Antibody mutations at the interface with a DUF3806 protein

The target was a bacterial DUF3806 domain-containing protein.

Target sequence: MEQRVEAPNDEDLARIERQREWVRGHFEPASQPLYEEYDQKLRLLDAILQNGWIEPSETWKLQSLGITLGDAFVQRCGFEWVSVEDEYGRDPALRLPGTTIILYPLTMISKRVERGESVDVYSLIDGVAQKADELRASLQQPT

Starting antibody Fv: VH: QVQLVQSGAEVKKPGASVKVSCKAFGYISTNIAMHWVRQAPGQGLEWVGWILPLIKATNYAQKFQGRVTMTRDTSISTAYMELSRLRSDDTAVYYCARPKNRRSKEYIWGQGTMVTVSS VL: DIQMTQSPSSVSASVGDRVTIACRASESVYSRLNWYQQRPGKAPQLLIYAASNLHSGVPSRFSGSGSGTDFTLTINSLQPEDFATYYCQQGSIDSVTFGGGTKLEIK

Predicted complex (target, then binder):
């Protein structure tokens, strides 16, 4: 089956929002708007991971951390949310506009946790940001 | 090497509020939650909630929602738990506790603060 | 919140006996289940974490088993220092709950 990349539909957006809300809800009620701040997303993700609260088998919760990491990629690197449909299903993903580069944030944290690896969200995002900047520079090079 | 020292015993009347403090001494990991746990005389342990020291994030047990407020003052390495609208069944020793280190399952416990609610 | 039901609430036993304590969660807690020992007037001490892993320094006569909703603490060949109250505890980012406790008394 050929991979299909398109804008998120209403069901996709509702799925993303449910998982975003679960993460955002960990801020104190008056402080939930802090979710929108790039640094606060990363600090909350790091705190959740450092406290060891999520088992490798808790896929939905790990994917929710992935949604929040994805929101940080949107803010830091200029990615956009898309939906990718293939033979394995339909999932949220990130596309770098003007390119064919697709990032799958939902599994970036979960795959590492499943393998028993520690996760440094700052290193993950810095690594992706560096690659995105390099790619933008190469696409703008004179021929 | 990390020690948790709590404020002294309190005697309160029903309907009042109490605020218990927990000061950390020694090295402290920055993203590790402080938990509050209570134990009524002759009864079991009951989790009240947790607070993160550097992020405005808390989580309260359903039983205490609307009556408990946890705060922190990072400048003096102190966490607070305030319980309002006290009743006689809130009489308990209140403990602060946190993991010894990042990912440690061993907890360091404060000495406990006896809160007595009586008319 | 997830409820933790612990049984029995108390048990009388002799030194050398084998004791089994049960803990049931109202919904799956996977293997995120700890066991604590508390002696009178002391703070709780961790015995077992993640259902079956002995904490450092805990004697091998203690063992834990189970996953999902049903968990068991077993103490083989009781020693005088084992007479205490035992609690199961589940913990997630969303909630932490303790069982009601099991008081282990000398017969």

All structures here were computed, and every effect on binding was judged from a prediction model's view of the interface, not measured.

The first mutant was H:L52W (H: and L: mark the antibody's heavy and light chains, target residues have no prefix, and each chain is numbered sequentially). In the starting design, which was the first baseline, this CDR-H2 leucine rested against target A47. Predicted affinity was far lower with tryptophan. The antibody could no longer be placed reliably on the target, perhaps because the bulky ring did not fit the space that leucine had filled.

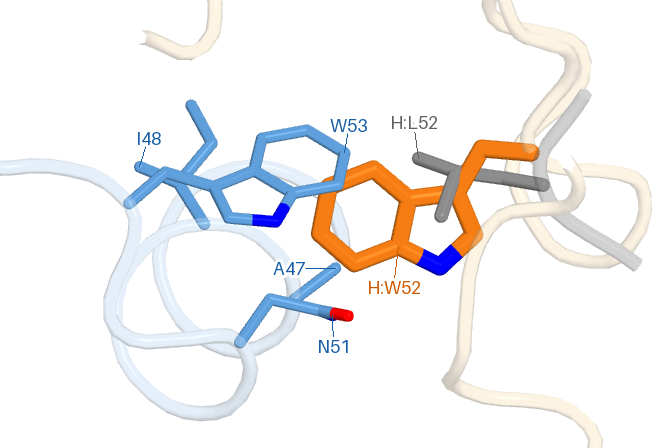
H:L52W near target A47, I48, N51 and W53, with the old side chain in gray, the new one in orange and target residues in blue. These views use one predicted model apiece and draw its polar contacts as dashes; the text follows the consensus of the predictions, so the two can differ.

H:K56R changed a CDR-H2 lysine that lay against E28, S31 and L34 and formed a backbone-to-backbone hydrogen bond with E28. The mutant ranked about level with the baseline and was not kept. Arginine preserved that bond and the contacts with S31 and L34. Elsewhere, H:R103 gained a backbone bond to Q50, while the framework residue H:R72 lost its salt bridge to E28. One long, positive side chain apparently could stand in for another.

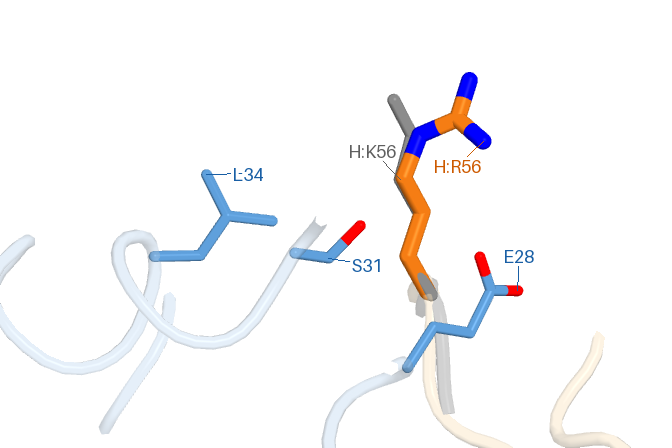
H:K56R beside target E28, S31 and L34.

Further along the loop, H:T58F replaced a threonine that touched E28. It ranked lower. The modelled complex was too uncertain for its contacts to be read, but a rigid phenyl ring may have been too large to sit so near the target loop carrying E28.

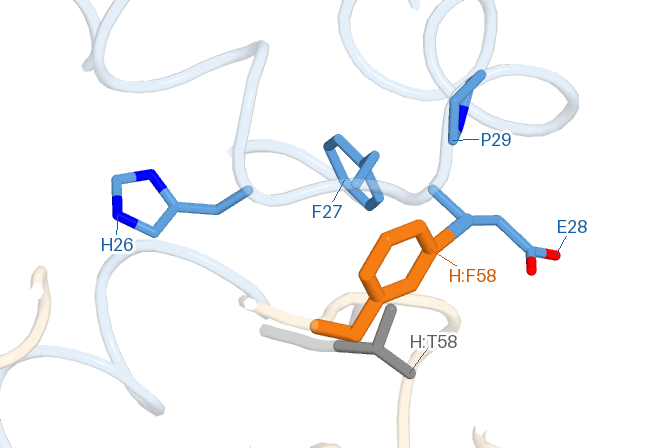
H:T58F with target H26, F27, E28 and P29.

H:K56L put leucine in place of the lysine that met E28, S31 and L34. Predicted affinity fell sharply, and no dependable binding arrangement emerged. Leucine is hydrophobic like the stem of lysine, but it is shorter, branched and uncharged, so greasy contact alone seemed insufficient here.

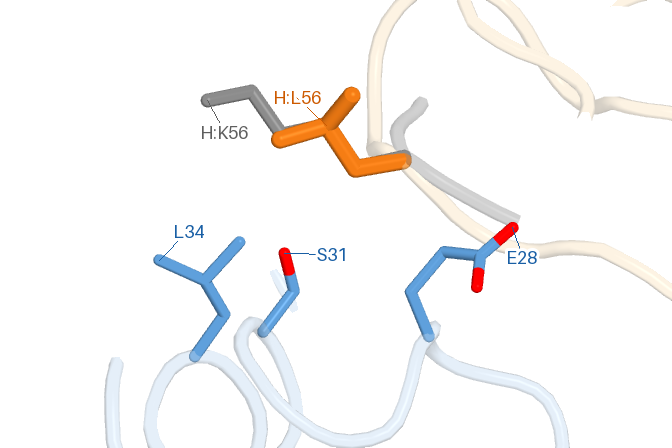
H:K56L next to target E28, S31 and L34.

H:I55V trimmed one carbon from a CDR-H2 isoleucine that leaned on R43. This mutant ranked higher and became the baseline. Although smaller, valine touched F27 and L44 as well as R43. A backbone hydrogen bond formed between H:R103 and Q50, and one from the backbone of H:L54 to R43 disappeared. The shorter side chain probably let the loop settle more snugly against this hydrophobic patch.

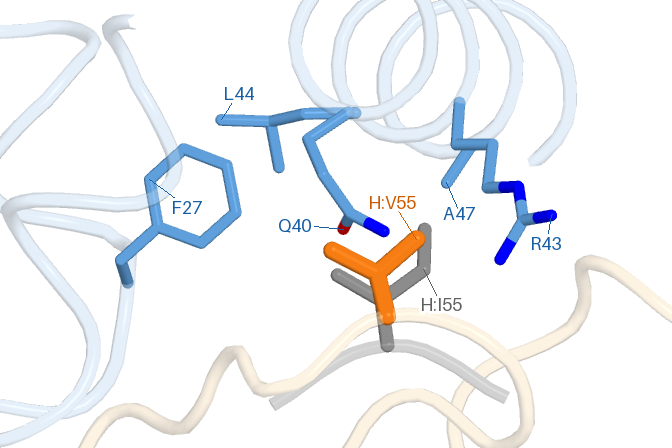
H:I55V among target F27, Q40, R43, L44 and A47.

H:K56R was then tried on the new baseline, where the lysine bonded to E28 through its backbone and touched S31 and L34. Predicted affinity was essentially unchanged, and lysine stayed. Arginine reproduced those contacts, although H:N31 lost touch with Q50. The two positive residues again looked interchangeable.

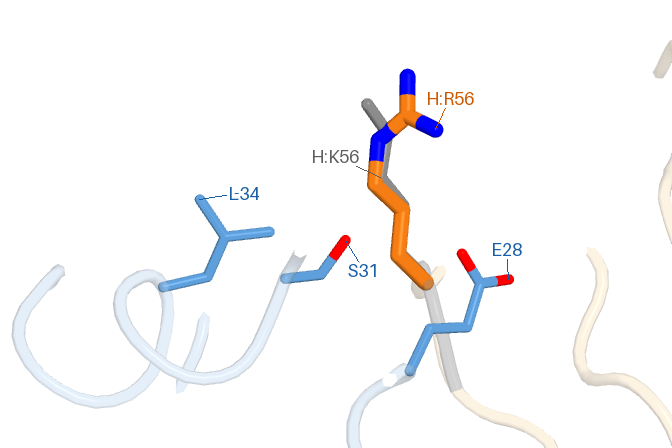
H:K56R in the H:I55V background, with target E28, S31 and L34.

H:K56E reversed the charge of the same lysine beside E28, S31 and L34. The result ranked below the baseline. Glutamate kept the backbone bond and the packing, and even added a hydrogen bond to S31, but it brought a negative charge close to E28. The H:R72 salt bridge to E28 and the H:N31 contact with Q50 were both lost. Repulsion likely outweighed the extra hydrogen bond.

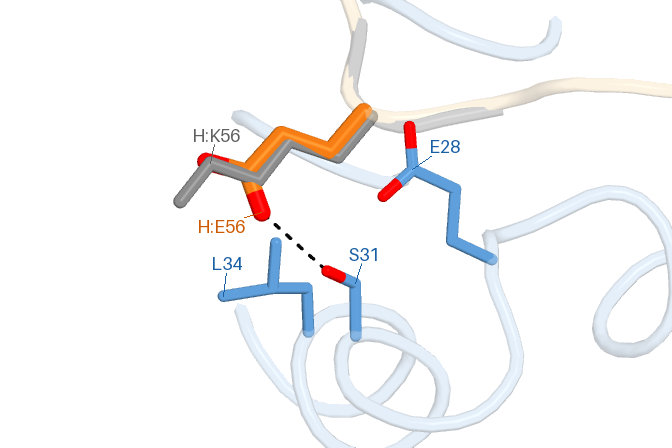
H:K56E alongside target E28, S31 and L34.

In CDR-L3, L:S92D replaced a serine that only grazed W53. The ranking hardly moved, so the mutation was not carried forward. Aspartate formed a salt bridge with K61, and nearby L:D94 gained a hydrogen bond to H26. However, the new carboxylate also sat near E58, and attraction and repulsion may have cancelled on this patch of mixed charge.

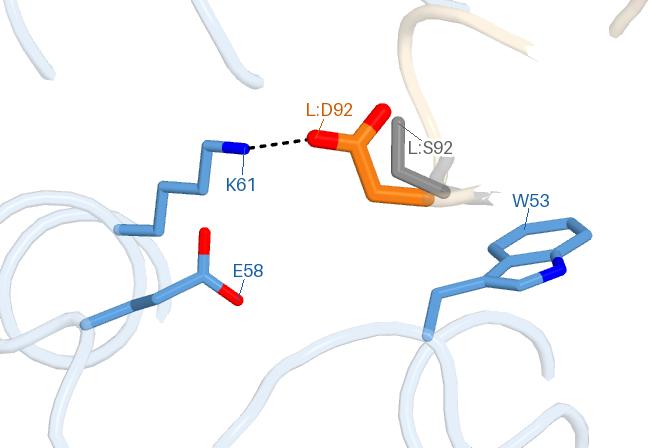
L:S92D with target W53, E58 and K61.

H:L52N exchanged the leucine against A47 for a polar residue of similar size. It ranked far lower, and the model found no convincing way to seat the antibody. An amide is costly to bury without hydrogen-bond partners. Together with the tryptophan result, this suggested that the site needed both hydrophobic character and moderate size.

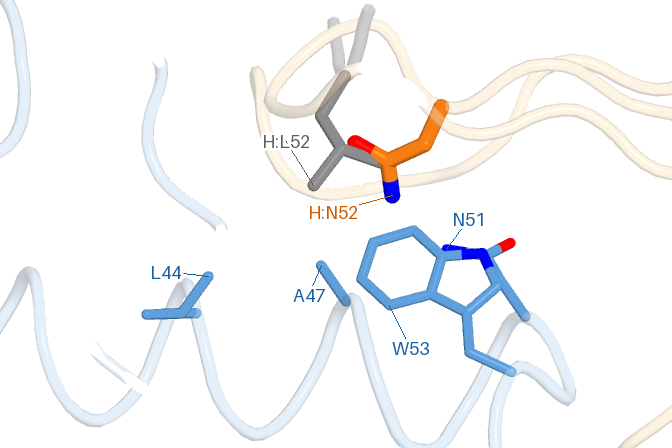
H:L52N near target L44, A47, N51 and W53.

L:R32H altered a CDR-L1 arginine that, in this baseline, touched E55 and formed a salt bridge with E58. Predicted affinity held steady, and arginine was retained. Histidine hydrogen-bonded to the backbone of W53 and E55 and to the side chains of E55 and E58, while resting against I54 and E55. That network plausibly made up for the missing salt bridge, but a longer list of contacts did not bring a higher rank.

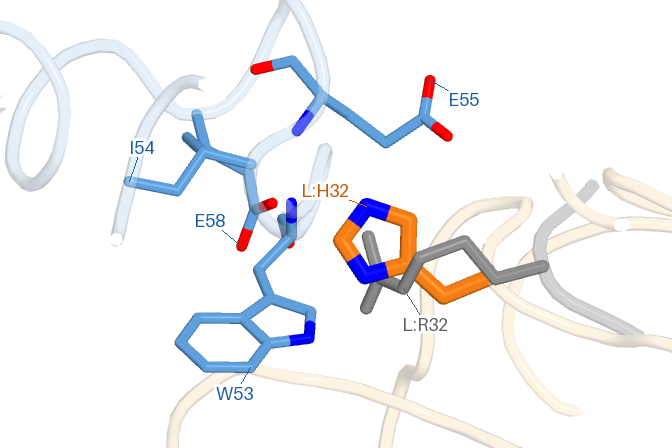
L:R32H beside target W53, I54, E55 and E58.

L:D94E lengthened a CDR-L3 aspartate that formed a salt bridge with K61. Predicted affinity was higher, and the mutation joined H:I55V in the baseline. Glutamate made the same salt bridge, and the only added contact was elsewhere, between H:R103 and S118. The extra reach may have eased the geometry of the charge pair, though the contacts did not clearly explain the gain.

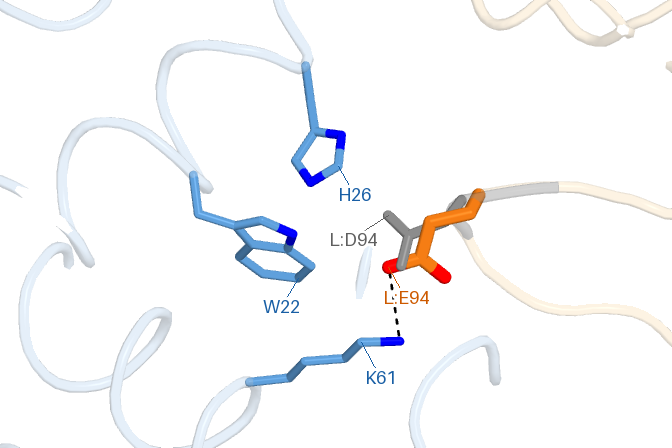
L:D94E with target W22, H26 and K61.

H:K56T placed a short, branched residue where lysine had bonded to the E28 backbone and stretched along S31 and L34. This mutant ranked far below the baseline. Threonine held the backbone bond and hydrogen-bonded to S31, but the packing against S31 and L34 was gone. Losing both reach and positive charge was the likely cost, and the backbone bond alone did not appear to be enough.

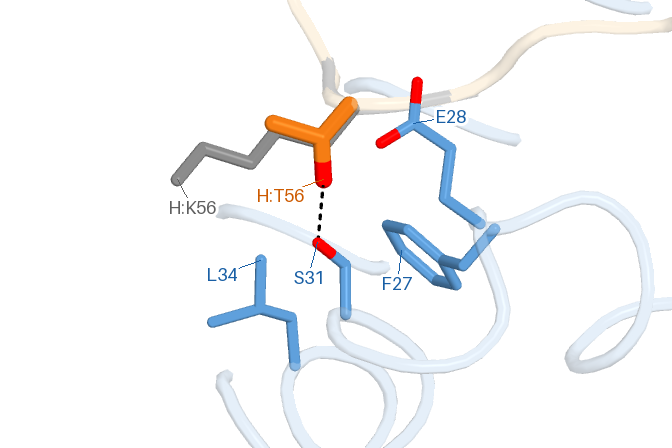
H:K56T near target F27, E28, S31 and L34.

H:T58A shrank the CDR-H2 threonine that lay against E28. There was no real change in predicted affinity, and the baseline stood. Alanine gave up the E28 contact but formed a backbone-to-backbone hydrogen bond with H26, while L:E94 gained a hydrogen bond to W22. Given the phenylalanine result, staying small seemed to matter more here than having a hydroxyl group.

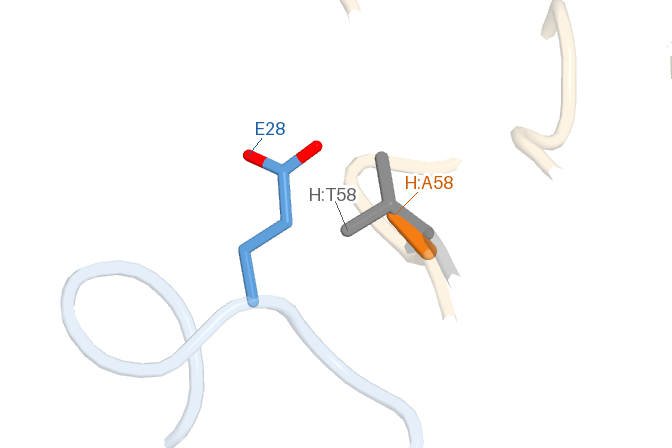
H:T58A next to target E28.

In CDR-H1, H:A33Q replaced an alanine that touched W53 and hydrogen-bonded to N51 through its backbone. Predicted affinity dropped steeply. The prediction gave no trustworthy complex to inspect. With the backbone so close to the target, there was probably little room for more than a methyl group.

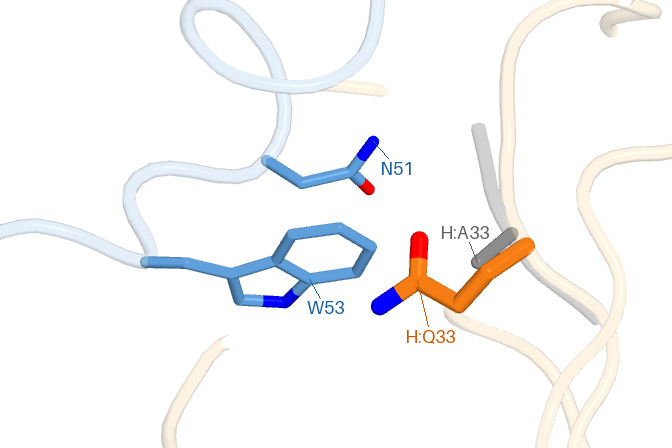
H:A33Q with target N51 and W53.

L:I93Q put a polar side chain in place of a CDR-L3 isoleucine nestled against W22, H26, I48 and W53. The mutant ranked higher and became the baseline, keeping H:I55V and L:D94E. Glutamine left those hydrophobic contacts behind and hydrogen-bonded to K61. Around it, L:R32 gained contact with W53 and a hydrogen bond to the G52 backbone, and L:E94 bonded to H26. Meanwhile H:A33 lost contact with W53, and H:R103 let go of Q50 and S118. The benefit may have come from this wider resettling as well as from the new bond to K61.

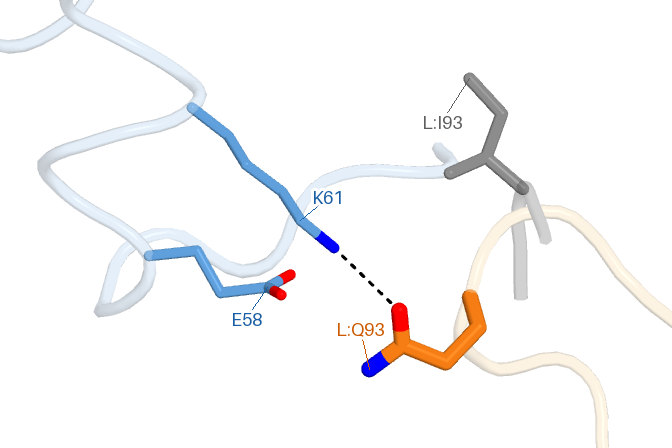
L:I93Q near target E58 and K61, with the previous antibody overlaid on the new pose.

L:Q93A cut that glutamine, with its hydrogen bond to K61, back to a methyl group. Predicted affinity was lower. Alanine made no consistent contact with the target, which suggested that glutamine contributed something of its own beyond the removal of isoleucine's bulk.

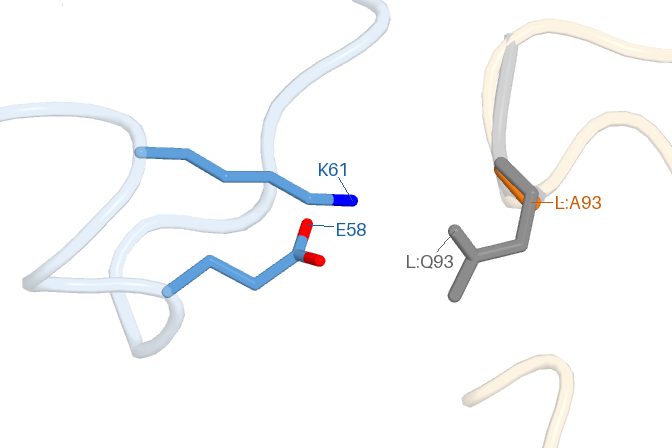
L:Q93A with target E58 and K61.

H:K56G removed the lysine side chain that ran along S31 and L34, at the position whose backbone bonded to E28. It ranked much lower than the baseline. Glycine only brushed E28, the H:R72 salt bridge to E28 broke, and H:I32 lost contact with Q50. New contacts from H:L54 to R43 and from H:A57 and H:T58 to H26 did not compensate. With no side chain and a more flexible backbone, the loop probably slipped from its position.

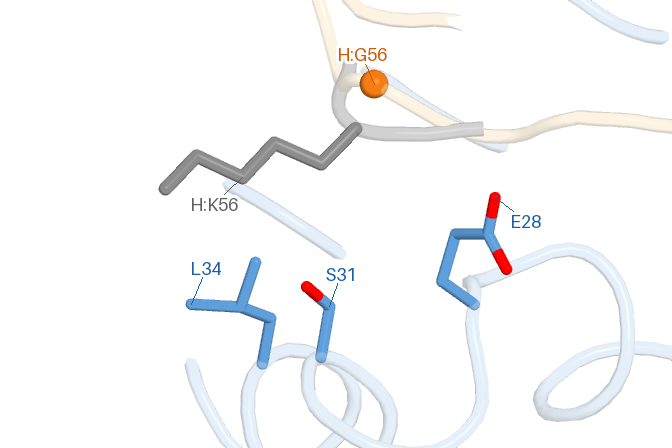
H:K56G beside target E28, S31 and L34.

The best design overall was H:I55V + L:I93Q + L:D94E. It ranked far higher than the start, and its interface was predicted with confidence.

Final sequence: VH: QVQLVQSGAEVKKPGASVKVSCKAFGYISTNIAMHWVRQAPGQGLEWVGWILPLVKATNYAQKFQGRVTMTRDTSISTAYMELSRLRSDDTAVYYCARPKNRRSKEYIWGQGTMVTVSS VL: DIQMTQSPSSVSASVGDRVTIACRASESVYSRLNWYQQRPGKAPQLLIYAASNLHSGVPSRFSGSGSGTDFTLTINSLQPEDFATYYCQQGSQESVTFGGGTKLEIK

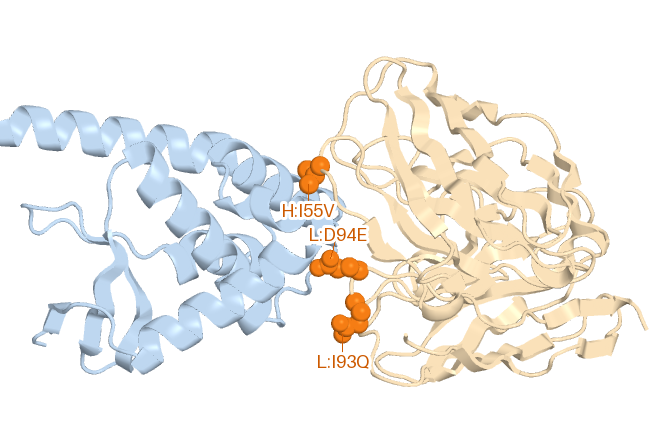
The whole final complex, with the target in pale blue, the antibody in pale orange and the side chains of H:I55V + L:I93Q + L:D94E as orange spheres.

Against this target, the predictions favored a close fit of modestly sized heavy-chain residues along the stretch from R43 to W53. H:N31, H:I32 and H:A33 lined that surface, with hydrogen bonds to R43, D46 and N51, and H:A33 was better left small. H:L52 suited A47 and W53 as a medium-sized hydrophobic residue, and the compact H:V55 fitted F27, R43 and L44. Around E28, the preference was for a long, positive side chain at H:56, either lysine or arginine, and a small one at H:58, either threonine or alanine. H:R72 added a salt bridge there, although one mutant lost it without ranking lower.

On the light chain, the predictions favored polar side chains with some reach. L:Y30 lay against E55 and E58, with arginine or histidine serving about equally at L:32. Glutamine at L:93 reached K61, and glutamate at L:94 ended up against H26 and W53. The changes to avoid were added bulk at H:33, H:52 or H:58, a polar residue at H:52, a shorter uncharged or an acidic residue at H:56, and a side chain at L:93 too short to reach the target.